# Interface swaps in a minibinder against a RelE/ParE family toxin

Target, a type II toxin-antitoxin system RelE/ParE family toxin from Mobiluncus mulieris: MIWKTKYTGEAYKQLRKMDKTAARRVESYVNELSSLNDPRQRGKALTGVFGGLWRYQVGDYRVICKIIDGELTVIVIRIAHRSRAYRE

Starting 92-residue binder: SEEEEIERVRRALNELFDFLVDLAWEGQDEFETFVREGREYARARGRRIILNLLALARNAEELLQIMEFYMFGDDEEAFRRFFRANRRRLLA

Modelled complex:
Amino acid sequence: MIWKTKYTGEAYKQLRKMDKTAARRVESYVNELSSLNDPRQRGKALTGVFGGLWRYQVGDYRVICKIIDGELTVIVIRIAHRSRAYRE
Amino acid sequence: SEEEEIERVRRALNELFDFLVDLAWEGQDEFETFVREGREYARARGRRIILNLLALARNAEELLQIMEFYMFGDDEEAFRRFFRANRRRLLA
């Protein structure tokens, strides 16, 4: 099964600003998700207020996705260093 | 100018989203926890617009709606309508 992958405008900006080696790792990871039968086979669901989003750890980065079954699409909505937003 | 204010609110939304996602990652994902911890975070750093954003939400559903401007952020008109409807409260 092949899933489409998309990045929101904000996620794309984050990808362009981050370390190039880390960016390639995130892109490669997201591409691997697209080849799974279900991207939810990896990562972990968020709960509470953000219920329905999925989180993936890629090196020191946290990747947040929304998964749309009806369109077979994984949308990357956030890429952030796993430390808090103001860490180096 | 209005454009500068809009960008300040957008930056505050991004910062708040990052903070709340980190809480959710740690399993602290209920609305009351988000508001309490978000207010503490914002006060410690002088983030007035974040405080004002949190004050707009009365429950989890409303907080998620506010955060969706970041999550699906390609509808600039919807965000600008939200800003204009809440300008005084956001910039208080």

The site on the target combined a hydrophobic patch (V49, F50, I64 and I77) with charged residues, including E10, R55, R62, K66 and R78. The binder met it with helices 1, 2 and 4 and adjoining loops. All structures were computed, and every effect on binding reported here came from a calculation rather than an experiment. Each mutant of the binder was compared with the current lead, initially the starting design.

## Helix 1 and the end of helix 4

The first mutant combined W to D at position 25 with M to V at position 71. W25 had rested against target R55, Q57, R62 and I64, and M71 against target I77. With both swaps in place, predicted binding stayed about level, and the lead was kept. The binder shifted and D25 formed salt bridges with target K44, R55 and R62, perhaps offsetting lost packing.

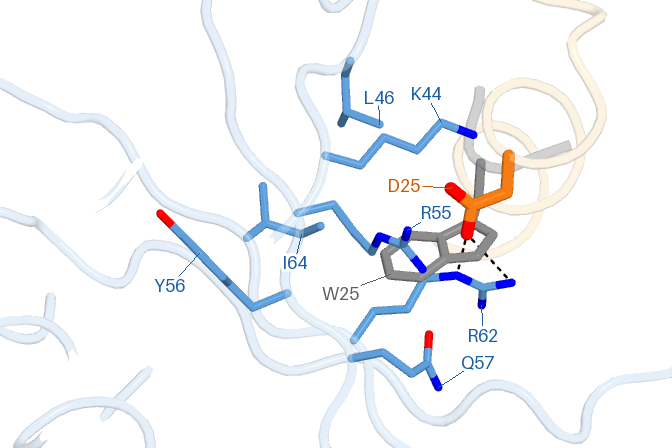
W to D at position 25, with the old side chain gray, the new one orange and target residues, including K44, R55 and R62, blue. Here and below, any dashes link polar atoms that lie close in one sampled model; the text counts only contacts that most of the models share.

W to H at position 25 replaced the same tryptophan, alongside Y to M at position 41, which had no steady target contact. The pair was predicted to destabilize the complex. In a shifted pose, H25 hydrogen-bonded to target R55 and M41 reached target Y86. The smaller ring missed target I64, and binder D29 lost its backbone bond to target V49; either loss may have mattered.

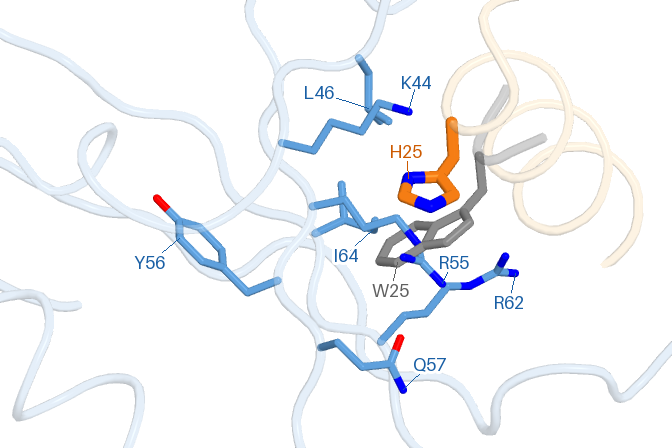
W to H at position 25, near target K44, R55 and I64.

N to R at position 14 came with F to N at position 72. N14 had grazed target E10, and F72 had leaned on target K66. This mutant came out ahead in predicted affinity and became the current lead. R14 formed a salt bridge with target E10 and N72 a hydrogen bond with target K66. Both plausibly suited their charged neighbors, although neither was tested alone.

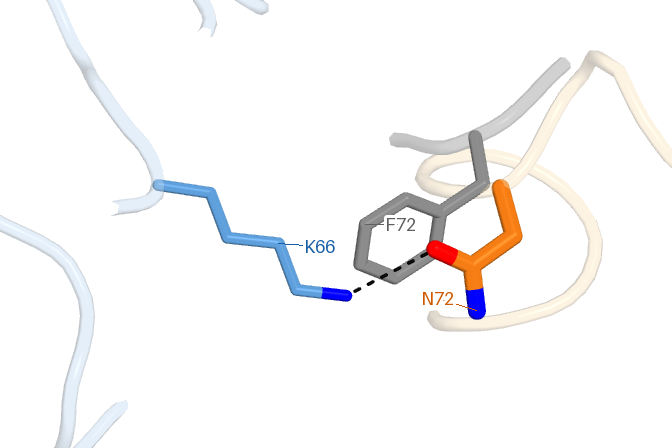
F to N at position 72, beside target K66.

## Around target V49 and F50

L to P at position 20 was paired with D to H at position 29. L20 had contacted target F50, while D29 had touched target G48 and hydrogen-bonded to target T47 and V49. Once both were in the sequence, predicted affinity was far lower. No reliable pose emerged, possibly because proline disrupted helix 1.

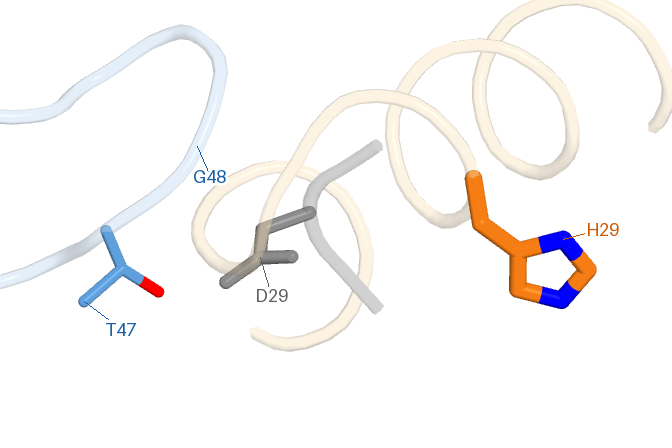
D to H at position 29, overlaid on the earlier design's pose near target T47 and G48.

R to M at position 14 and M to R at position 67 changed the partners of target E10 and F50, respectively. When they were modeled, the complex was greatly destabilized. M14 could not keep the salt bridge, and the pose moved. R67 bonded to the backbone of target V49 but lay against hydrophobic side chains, probably a costly setting for a charge.

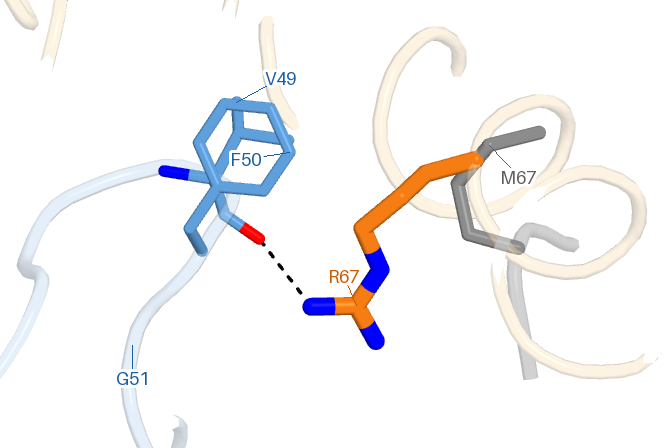
M to R at position 67, beside target V49, F50 and G51.

The next mutant carried A to V at position 12, which had no steady contact, and A to E at position 60, which had brushed target V49. With these in place, predicted binding fell sharply. V12 stayed clear of the target, while E60 pressed against target V49 and the binder shifted. A larger, charged side chain probably fitted that nonpolar spot poorly.

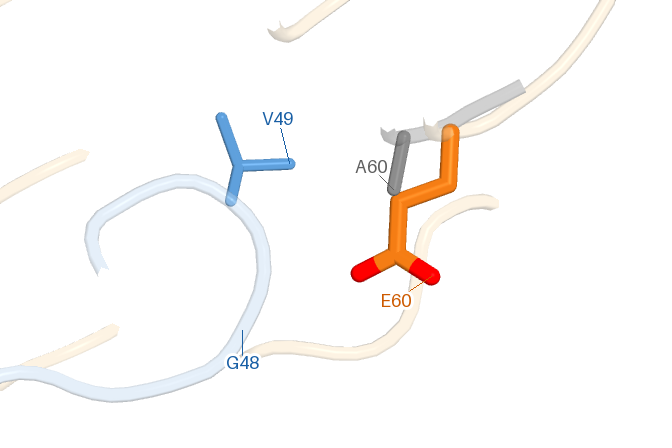
A to E at position 60, beside target G48 and V49.

W to D at position 25 was combined with F to A at position 34. In this lead, W25 lay against target R55, Y56, R62 and I64, and F34 against target V49 and F50. The computed outcome was a less stable complex. D25 again formed salt bridges, but A34 made no steady contact, and binder D22 and E26 lost their bridges to target R78 and R62. The new charge pairs apparently did not cover these losses.

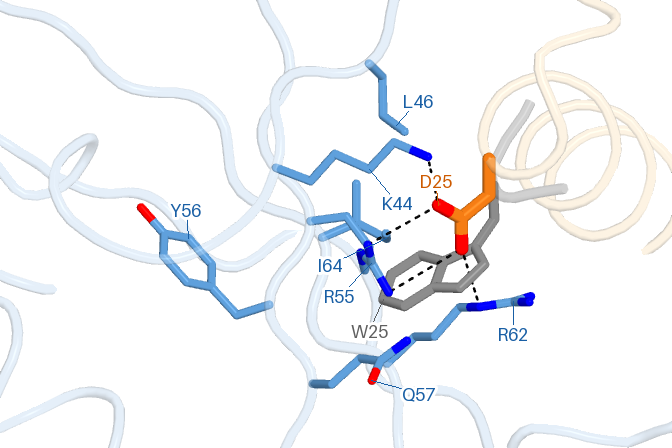
W to D at position 25, among target K44, R55, Y56 and R62.

F to I at position 34 replaced the same ring, together with M to Q at position 71, where methionine had touched target L53 and I77. Predicted affinity came out far behind the current lead's. The pose shifted, and I34 kept target V49 but lost F50. Q71 retained methionine's neighbors, suggesting a penalty for holding a polar amide against hydrophobic residues.

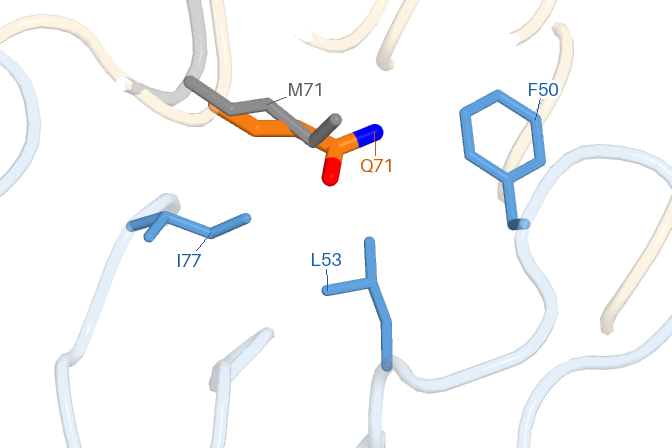
M to Q at position 71, near target F50, L53 and I77.

## The binding face of helix 1

A to W at position 24 accompanied D to Y at position 29. A24 had sat against target L46, and D29 along target T47 to V49. Once these swaps were made, expected affinity was much lower. The binder could not be placed with confidence, and the bulky rings may have crowded the target loop.

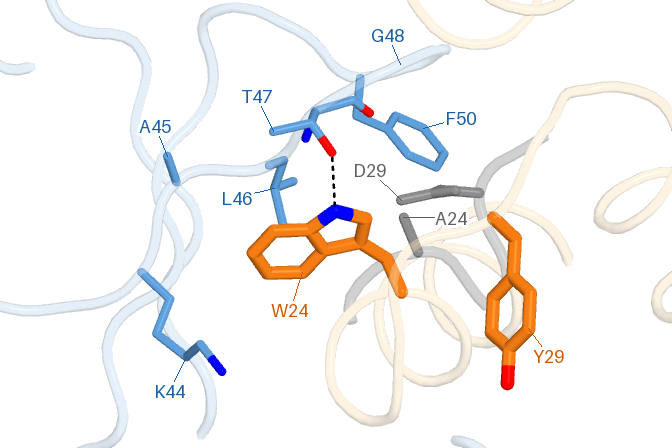
A to W at position 24 and D to Y at position 29, near target L46, T47 and G48.

L to M at position 20, next to target F50, was tested with W to D at position 25, next to target R55 and I64. The modeled complex was destabilized. M20 still touched target F50, and D25 bridged to target K44, R55 and R82. Losing the tryptophan's packing along with the salt bridges of binder D22 and E26 probably contributed.

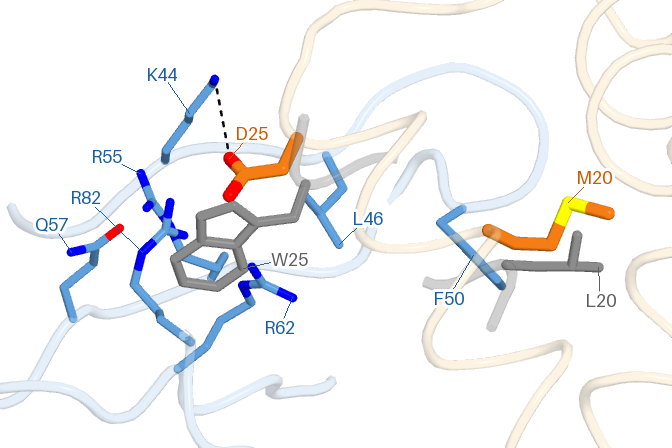
L to M at position 20 and W to D at position 25, near target K44, F50, R55 and R82.

F to E at position 17 came with D to Y at position 18. F17 had contacted target F50, I77 and R78, and D18 had paired with that arginine. With both in place, predicted binding dropped steeply. No dependable pose was obtained, though a carboxylate would likely be unfavorable on the hydrophobic patch.

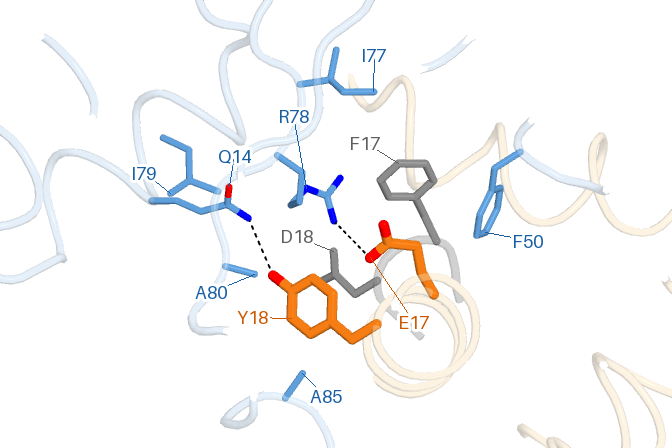
F to E at position 17 and D to Y at position 18, near target F50, I77 and R78.

L to A at position 23, which lacked a steady contact, was combined with W to D at position 25, where the ring covered the target's strands. The predicted outcome was destabilization. In a shifted pose, A23 reached target Y86 and D25 paired with target K44, R55 and R62. Binder D22 and E26 again lost their salt bridges, a possible cause.

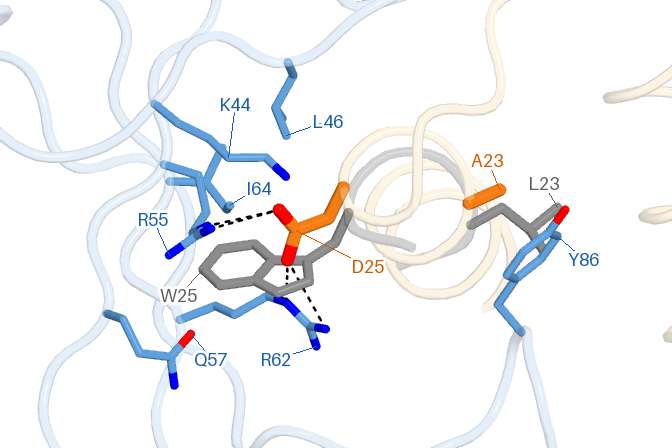
L to A at position 23 and W to D at position 25, near target R55, R62 and Y86.

F to N at position 17 and V to I at position 21 altered residues that had both touched target F50 and R78. The mutant came out far behind in computed affinity. I21 held target F50 and I64, but N17 only skimmed the surface, and binder R14 and D22 lost their salt bridges. Loss of the aromatic ring was a plausible explanation, though it was not isolated.

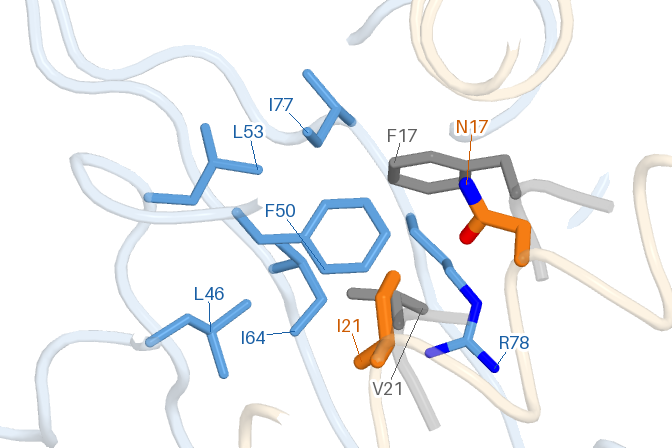
F to N at position 17 and V to I at position 21, near target F50, I64 and R78.

A to F at position 24 was paired with R to Q at position 47. A24 had touched target L46, and binder R47 had formed a salt bridge with target E88. Once both were introduced, predicted affinity was far lower. Without a trustworthy pose, crowding at position 24 could not be distinguished from loss of the charge pair.

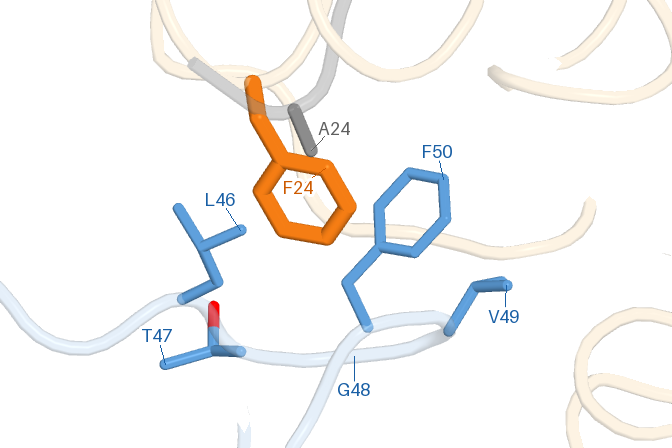
A to F at position 24, beside the target loop from L46 to F50.

## Acidic residues of helix 1 and the following loop

E to S at position 26 and F to D at position 34 replaced a salt bridge partner of target R62 and the ring on target V49 and F50. When they were modeled, the complex was strongly destabilized. The pose was uncertain, but aspartate was probably a poor match for those nonpolar residues.

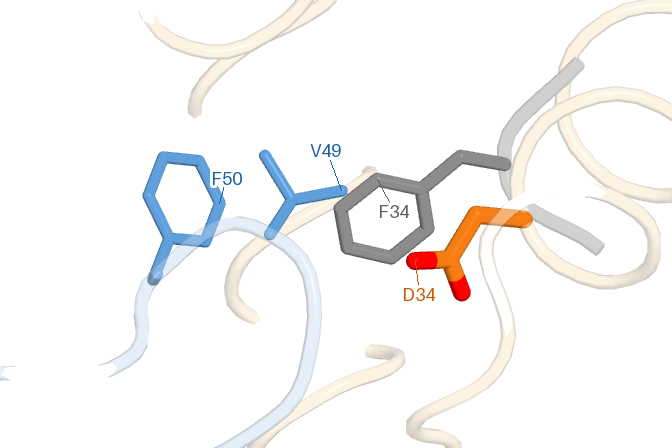
F to D at position 34, beside target V49 and F50.

D to T at position 18 came with D to G at position 29. D18 had paired with target R78, and D29 had lain along target T47 to V49. With these swaps in place, predicted binding rose, and the mutant became the current lead. T18 scarcely reached target R78, G29 kept the backbone bond to target V49, and binder F19 gained contact with target Y86. Glycine may have eased the loop's geometry, but the contacts did not clearly explain the gain.

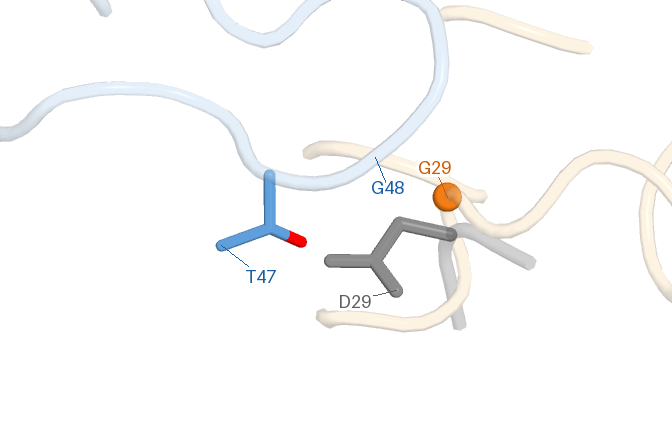
D to G at position 29, beside target T47 and G48.

E to L at position 26 was combined with E to R at position 30. E26 had bridged to target R62, while E30 had grazed target G48 and V49. The computed outcome was a much less stable complex. L26 contacted target Y86 instead, and R30 remained peripheral. Removing negative charge near an arginine-rich surface was the likely cost.

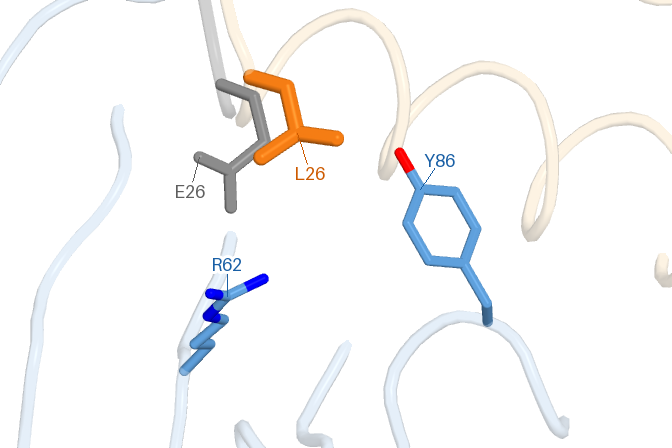
E to L at position 26, near target R62 and Y86.

L to M at position 20 accompanied D to G at position 22. L20 had rested on target F50, while D22 had paired with target R78 and touched target A85. Predicted affinity came out far behind the current lead's. M20 kept its contact, but G22 only brushed target Y86, and binder E26 lost its bridge to target R62. Missing charge pairs and a more flexible helix may both have contributed.

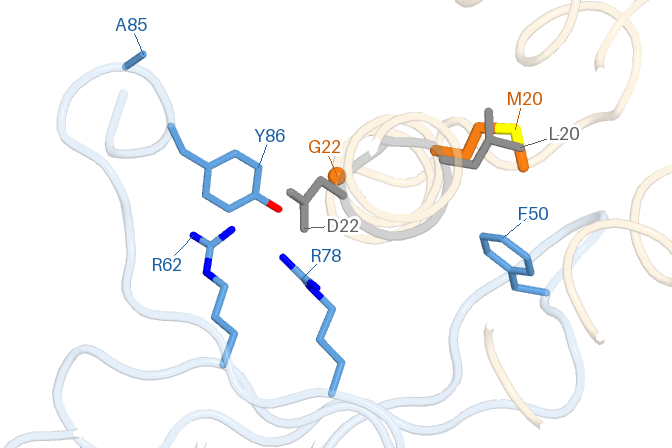
L to M at position 20 and D to G at position 22, near target F50, R62 and R78.

## The whole interface

The best design carried R14, T18, G29 and N72 and was predicted to bind far better than the start, with a confidently modeled interface.

Final sequence: SEEEEIERVRRALRELFTFLVDLAWEGQGEFETFVREGREYARARGRRIILNLLALARNAEELLQIMEFYMNGDDEEAFRRFFRANRRRLLA

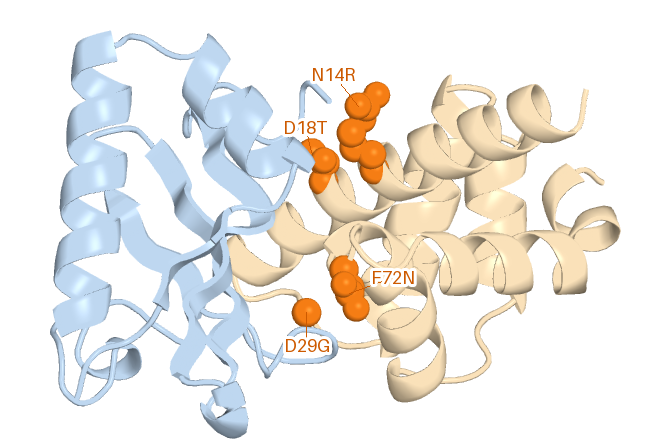
The final complex, with the target pale blue, the binder pale orange and side chains that differ from the start as orange spheres.

Because swaps came in pairs, preferences at single positions remained inferences. The predictions favored hydrophobic cover for target F50 and its neighbors, supplied by binder F17, L20, V21, F34, L64, M67 and M71. Around that patch they favored complementary charges, with binder R14, D22 and E26 facing target E10, R78 and R62, respectively. Tryptophan was the safest choice at binder position 25, although aspartate held level in one pairing. Small residues were favored along the target loop, with A24 against target L46 and G29 keeping its backbone bond to target V49. The predictions argued against charged or polar groups on the hydrophobic patch, bulky rings at positions 24 and 29, proline or glycine within helix 1, and removal of the acids at positions 22 and 26.